Engineer: The target is acetyl-coenzyme A synthetase, possibly just one domain of it.

Target sequence: MGRKDDVIKSSGYRIGPFEVESALLEHEAVLEAAITGVPDPIRGQIVKATIVLKAGYLPSDALKREIQNHVKRVTAPYKYPRLIDFTESLPKTASGKIRRAALR

Starting nanobody, numbered sequentially along the chain: EVQLAESGGGLVEPGGSLRLSCAASGRTISSYIMGWGRQAPGKQRELVATINTKGRTGYVDSVKGRFTISRDNAKNTVYLQMNSLKPEDTAVYYCNAFEYLSTDDYTESWGQGTQVTVSS

Folding the sequences together gives this model.
Amino acid sequence: MGRKDDVIKSSGYRIGPFEVESALLEHEAVLEAAITGVPDPIRGQIVKATIVLKAGYLPSDALKREIQNHVKRVTAPYKYPRLIDFTESLPKTASGKIRRAALR
Amino acid sequence: EVQLAESGGGLVEPGGSLRLSCAASGRTISSYIMGWGRQAPGKQRELVATINTKGRTGYVDSVKGRFTISRDNAKNTVYLQMNSLKPEDTAVYYCNAFEYLSTDDYTESWGQGTQVTVSS
Repeated sequence: MGRKDDVIKSSGYRIGPFEVESALLEHEAVLEAAITGVPDPIRGQIVKATIVLKAGYLPSDALKREIQNHVKRVTAPYKYPRLIDFTESLPKTASGKIRRAALR
Repeated sequence: EVQLAESGGGLVEPGGSLRLSCAASGRTISSYIMGWGRQAPGKQRELVATINTKGRTGYVDSVKGRFTISRDNAKNTVYLQMNSLKPEDTAVYYCNAFEYLSTDDYTESWGQGTQVTVSS
């Protein structure tokens, strides 16, 4: 069975979180990333990225745009995260897995 | 609010060295990501080096191998050792203090700047 319950549905598109996470991790500034779908009154859901930056990079609106443009280029224009939050660390389980429910 | 005072700038020949210092006051720097930015005339300020709360450093490519950032939390001070200076390094250098308050909520402070001029 495919993982249809992992899919983000945005404006009629179906967006796989893994593909977007993989694209984020390709960016030189990104240390860790988690993709979640969050409710949106117009689109149904939108893609949200929660990102831990590598040393040498600090949060900025310009960096958010650079990361968004990177995802558009390496995936597709509709797959980019419309919301980007920078954080010092991602919430994790005892086993070290990202607790995505804490990011919504 | 953290306040930042830079020192150590000056005129130096190409290939020379300078050590910049940033004295922080108002708050301890232990919870801050500290950094150095620079602004050349007519250009936007660019961050060139950072050091996080755990001591991990990051540099832009143009200064890697030549600049070293360090912190002394006991003295509430951050340093930038600049070696093998080039005319292209001429700029006002600013100390930066950055602290996450929560996810996507942070504060940032900049110092007044210190001039570094590299010319023959």

Analyst: None of these binders has been made or assayed, so every structure and binding effect is a prediction.

Engineer: The first mutant carries G58E and D104Y. What do the original residues touch?

Analyst: The binder's Gly58, in CDR2, grazes target Ala55 and Gly56. Asp104, in CDR3, forms a salt bridge with target Lys64, hydrogen-bonds to the Phe86 backbone and rests against Asp85 despite their like charges. Predicted binding is much weaker, and no reliable pose emerges. Losing the salt bridge may matter, though Glu58 could also be responsible.

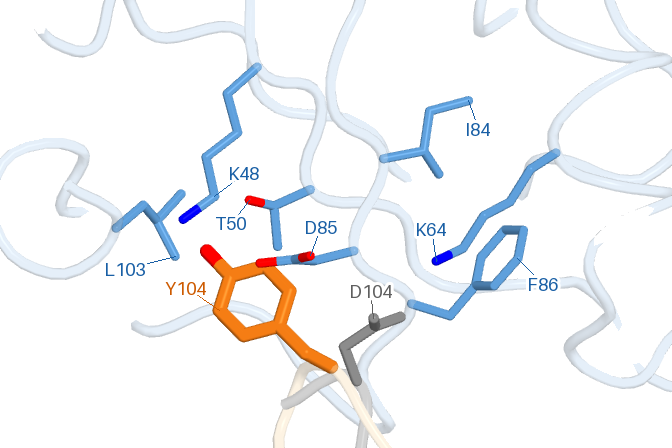
D104Y overlaid on the baseline pose near target Lys64, Asp85 and Phe86, with the old side chain gray, the new one orange and target residues blue. Each close-up shows one of several predicted models, with close polar atoms joined by dashes; a bond that most other predictions lack is treated as absent in the text.

Engineer: What about S31T with S102G?

Analyst: Neither serine, in CDR1 and CDR3 respectively, keeps steady contact with the target. The pair is predicted to boost binding and becomes the baseline. Thr31 stays off the interface, Gly102 brushes target Phe86, and the binder's Thr103 loses its hydrogen bond to target Thr87. These contacts don't explain the gain, although glycine might let the loop bend more comfortably.

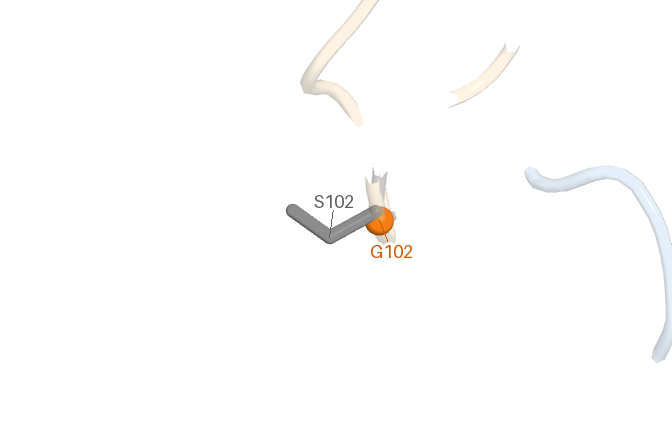
S102G, with no target residue near enough to be drawn.

Engineer: How do F98Y and D104E fare?

Analyst: Phe98, in CDR3, lies against target Leu58 and Pro59, while Asp104 pairs with target Lys64. Predicted binding is far weaker, with no trustworthy model of the complex. Glutamate keeps the charge but may reach too far, or tyrosine's hydroxyl may suit the nonpolar patch poorly.

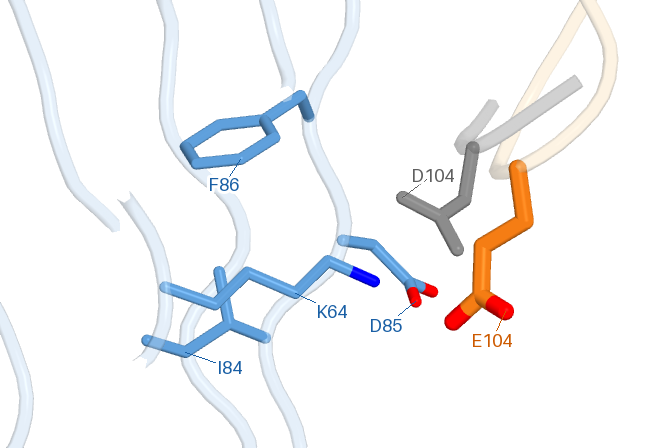
D104E overlaid on the baseline pose, beside target Lys64, Asp85 and Phe86.

Engineer: And F98Y paired with I33T?

Analyst: Ile33, in CDR1, shares target Leu58 with Phe98. This combination is predicted to diminish binding sharply, leaving the pose uncertain. Both substitutions bring hydroxyls toward a hydrophobic side chain, where burial could be costly. Tyr98 is a recurring suspect, but it hasn't appeared alone.

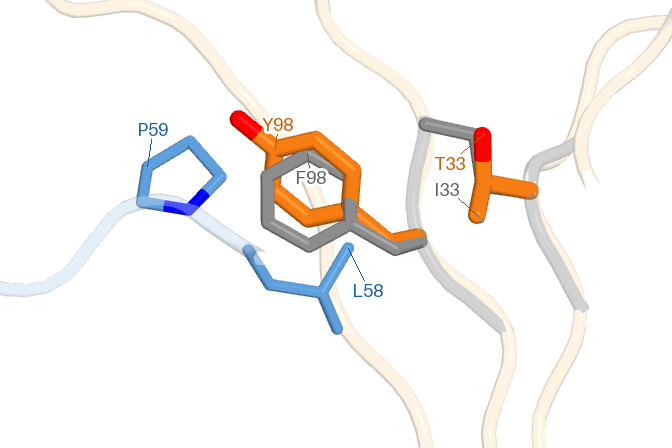
F98Y and I33T overlaid on the baseline pose, near target Leu58 and Pro59.

Engineer: What does T53L do by itself?

Analyst: Thr53, in CDR2, makes only glancing contact with target Glu88. With leucine there, predicted binding is weaker. Leu53 has no lasting contact with the target, so a small polar residue probably suits this spot near a carboxylate better than a larger, greasy one.

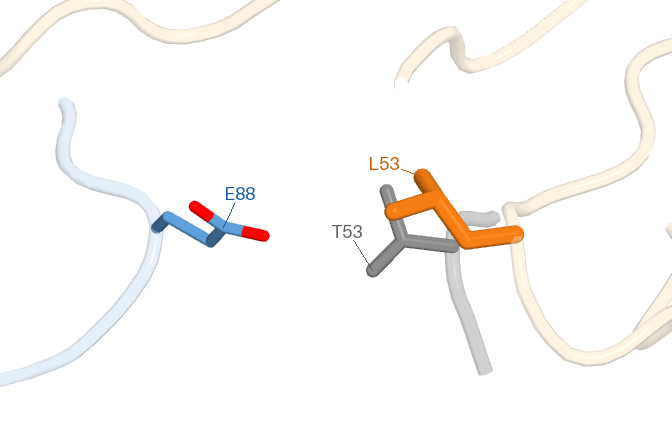
T53L and target Glu88.

Engineer: Suppose F98S and D104S go in together.

Analyst: Phe98 covers target Leu58 and Pro59, and Asp104 links to target Lys64 and Phe86. The two serines are predicted to diminish binding greatly, and the binder has no dependable placement. Giving up both a hydrophobic surface and a charge pair plausibly leaves too little to hold CDR3 in place.

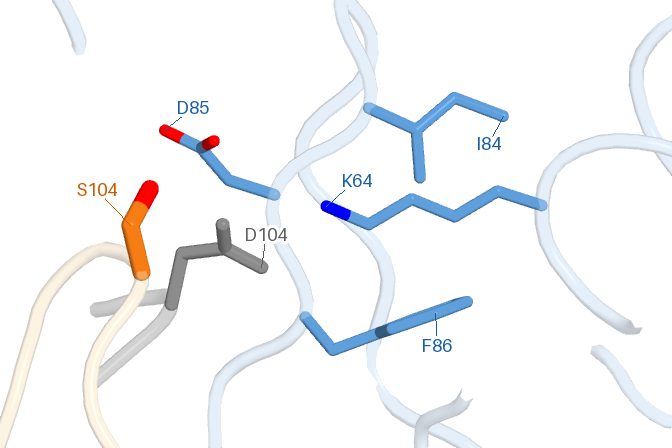
D104S overlaid on the baseline pose, with target Lys64, Asp85 and Phe86.

Engineer: Next, G58W with F98L?

Analyst: Gly58 has no side chain to offer target Ala55 and Gly56, and Phe98 spans target Leu58 and Pro59. Predicted binding is stronger, so both substitutions join the baseline. Trp58 now lies against Ala55 and Gly56, while Leu98 keeps only Pro59.

Other contacts shift too. The binder's framework residues Leu47 and Trp110 pick up target Gly56 and Leu58, respectively. Its Ile33 leaves target Leu58, and its Thr50 loses both packing and a hydrogen bond with Gly56. A broad ring may cover that small-residue loop well, but the credit belongs to the pair.

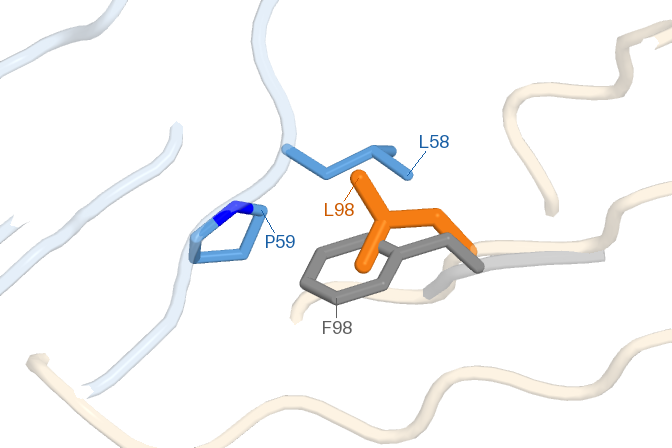
F98L beside target Leu58 and Pro59.

Engineer: What happens with N96D and Y106F?

Analyst: Both sit in CDR3, where Asn96 skims target Leu58 and Tyr106 leans on target Pro59 and Phe86. Here predicted binding is much weaker. Asp96 still skims Leu58, while Phe106 keeps Pro59 but loses Phe86. A charge beside leucine could be unfavorable, or the tyrosine hydroxyl may help support the loop.

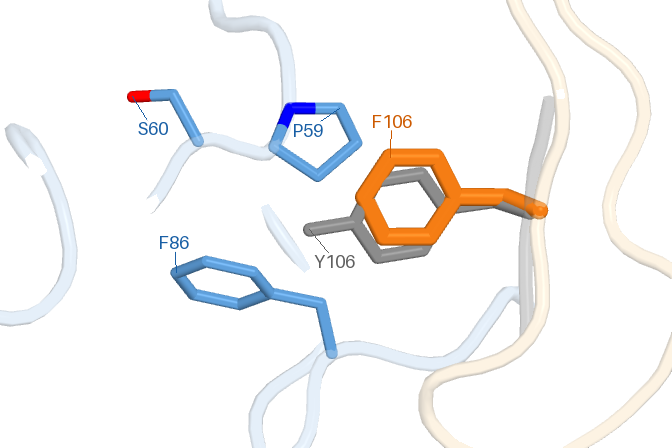
Y106F with target Pro59, Ser60 and Phe86.

Engineer: How about Y100F and G102I?

Analyst: Tyr100, in CDR3, rests on target Thr87 and Glu88, and Gly102 lightly touches target Phe86 and Thr87. The mutant is predicted to diminish binding severely and yields no convincing pose. A branched isoleucine may crowd or stiffen the loop where glycine fits, though the missing hydroxyl at 100 could contribute.

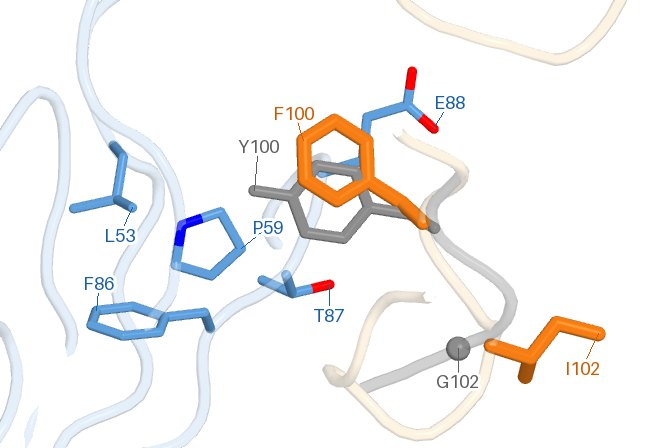
Y100F and G102I overlaid on the baseline pose, near target Pro59, Phe86, Thr87 and Glu88.

Engineer: And W58S with Y100G?

Analyst: Trp58 covers target Ala55 and Gly56, while Tyr100 meets target Thr87 and Glu88. Without those rings, predicted binding is far weaker and the complex is poorly defined. The likely cost is lost packing at two separate parts of the site, in unknown shares.

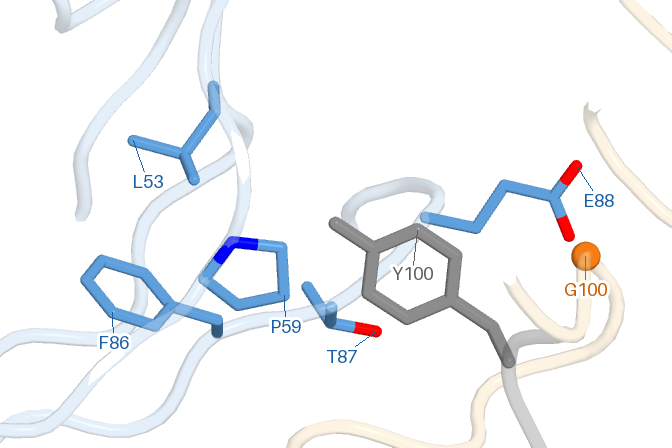
Y100G overlaid on the baseline pose, beside target Pro59, Phe86, Thr87 and Glu88.

Engineer: What do N96V and D104I do?

Analyst: Asn96 sits at the edge of target Leu58, and Asp104 still holds target Lys64 and the Phe86 backbone. They are predicted to diminish binding heavily, with no credible pose. Isoleucine cannot form the salt bridge. Every replacement of Asp104 so far accompanies a large loss, which suggests that it matters, although each comes with a second substitution.

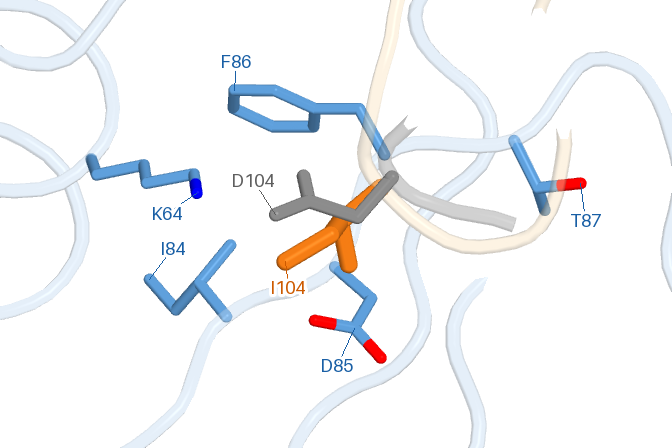
D104I overlaid on the baseline pose, near target Lys64, Asp85 and Phe86.

Engineer: What if Y100F comes with T103V?

Analyst: Tyr100 contacts target Thr87 and Glu88, and Thr103, also in CDR3, lies on target Asp85. Predicted binding is essentially unchanged, so the baseline stays. Phe100 adds target Phe86 to its contacts, and Val103 adds Thr87. Neither hydroxyl seems essential, which points toward G102I as the trouble in the earlier Y100F mutant, unless valine is compensating here.

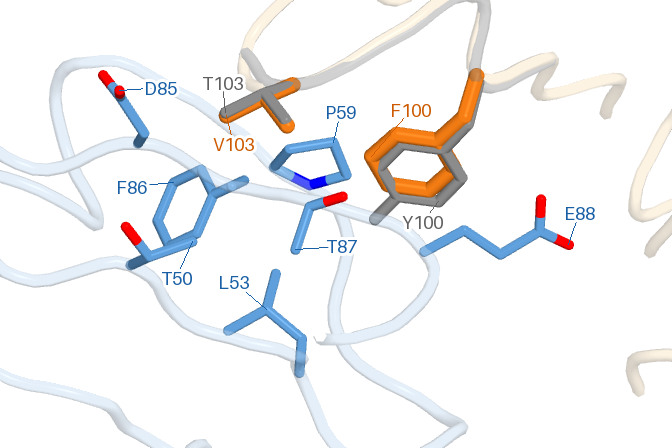
Y100F and T103V among target Pro59, Asp85, Phe86, Thr87 and Glu88.

Engineer: How does N96R with L98A turn out?

Analyst: Asn96 just reaches target Leu58, and Leu98 sits against target Pro59. Predicted binding is much weaker, and the binder's position is unresolved. Arginine brings a long, charged side chain toward a nonpolar patch, while alanine may be too short to cover the proline. Either could account for the loss.

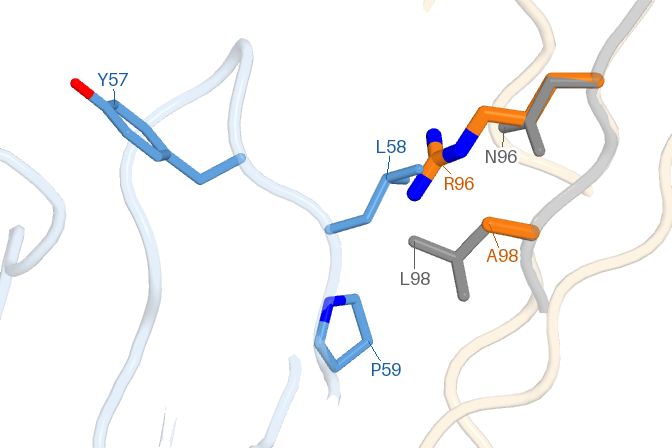
N96R and L98A overlaid on the baseline pose, with target Tyr57, Leu58 and Pro59.

Engineer: What about Y32F and T103I?

Analyst: Tyr32, in CDR1, has no regular contact with the target, and Thr103 rests on target Asp85. Together the substitutions are predicted to boost binding, and both are carried forward. Phe32 remains off the interface, while Ile103 spans Asp85 and Thr87. Extra nonpolar surface along that strand may help, but valine makes the same contacts in a mutant with no net gain, so isoleucine's size or an indirect effect of Phe32 could matter.

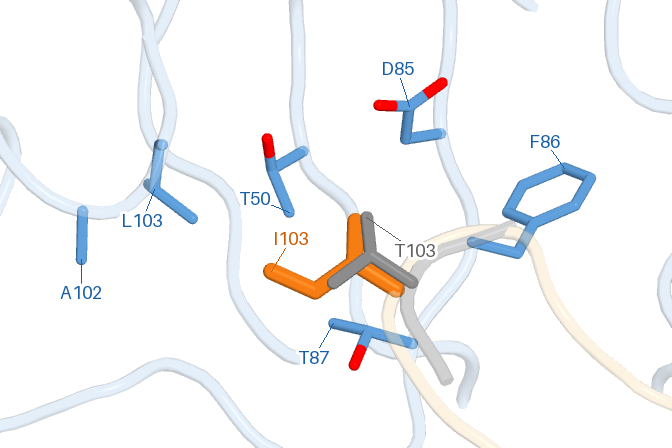
T103I beside target Asp85, Phe86 and Thr87.

Engineer: And Y100K with I103S?

Analyst: Tyr100 and Ile103 share target Thr87, with the first also on Glu88 and the second on Asp85. This pair is predicted to diminish binding drastically, and no pose is well supported. Lysine might seem a natural partner for Glu88, but the result suggests that these positions depend more on packing than on polar pairing.

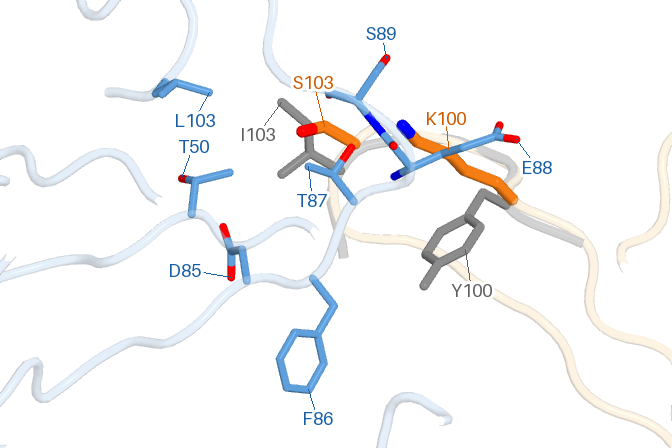
Y100K and I103S overlaid on the baseline pose, along target Asp85, Phe86, Thr87 and Glu88.

Engineer: What does Y100W do alone?

Analyst: Tyr100 lies across target Thr87 and Glu88. With tryptophan, predicted binding is stronger, and this becomes the baseline. Trp100 keeps both contacts and also reaches target Pro59 and Phe86. As the only substitution, it earns the credit, probably because its larger ring bridges the proline's loop and the strand.

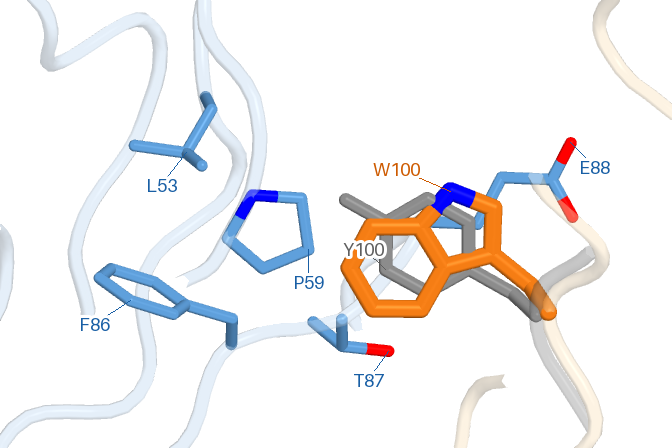
Y100W with target Leu53, Pro59, Phe86, Thr87 and Glu88.

Engineer: How do W58H and Y106F fare?

Analyst: Trp58 lies over target Ala55 and Gly56, and Tyr106 now leans only on target Pro59. Predicted binding is far weaker. His58 and Phe106 keep the same partners, so the contacts don't explain it. Histidine offers less surface, but both mutants containing Y106F fare badly, hinting that this hydroxyl matters.

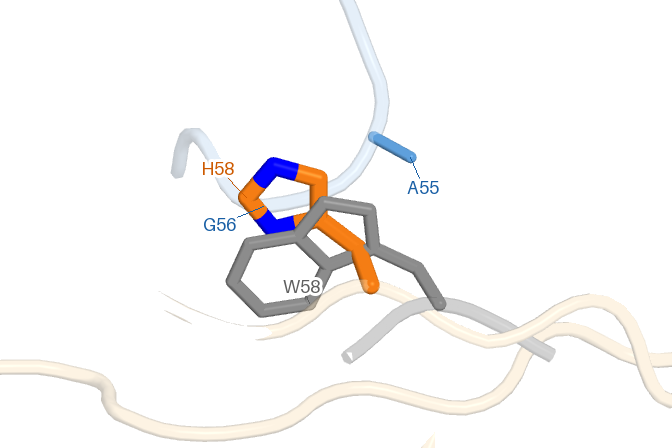
W58H beside target Ala55 and Gly56.

Engineer: Which design comes out best overall?

Analyst: The one carrying S31T, Y32F, G58W, F98L, Y100W, S102G and T103I. Its predicted binding is much stronger than the starting nanobody's, and its interface is modelled with confidence.

Its sequence is: EVQLAESGGGLVEPGGSLRLSCAASGRTISTFIMGWGRQAPGKQRELVATINTKGRTWYVDSVKGRFTISRDNAKNTVYLQMNSLKPEDTAVYYCNALEWLGIDDYTESWGQGTQVTVSS

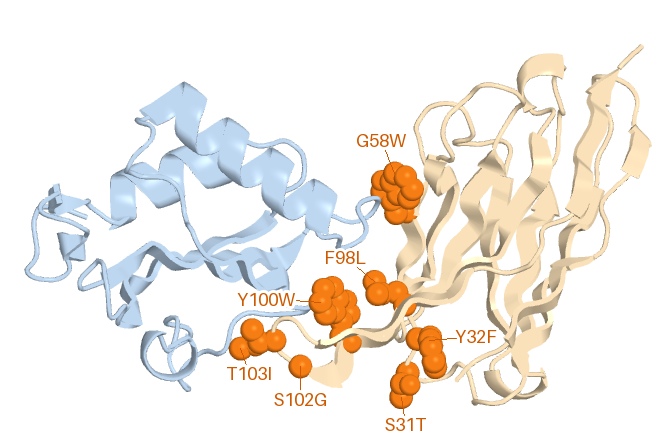
The final complex, with the target pale blue, the binder pale orange and side chains that differ from the start as orange spheres.

Engineer: So what does this target want from a binder?

Analyst: The predictions favor broad nonpolar cover of the target's Ala55 to Pro59 loop. The binder supplies Trp58 over Ala55 and Gly56, Leu47 and Trp110 against Leu58, and Leu98 and Tyr106 on Pro59. Along the target's Asp85 to Glu88 stretch, they favor a large aromatic at binder position 100, ideally tryptophan, a branched hydrophobic residue at 103, and glycine at 102. Asp104 provides the polar anchor, pairing with target Lys64 and bonding to the Phe86 backbone.

They disfavor leucine at binder position 53. With less certainty, because these substitutions come in pairs, they also argue against replacing Asp104 or Asn96, small or polar residues at 98, small or charged ones at 100, bulk at 102, shrinking Trp58 and removing the hydroxyl of Tyr106.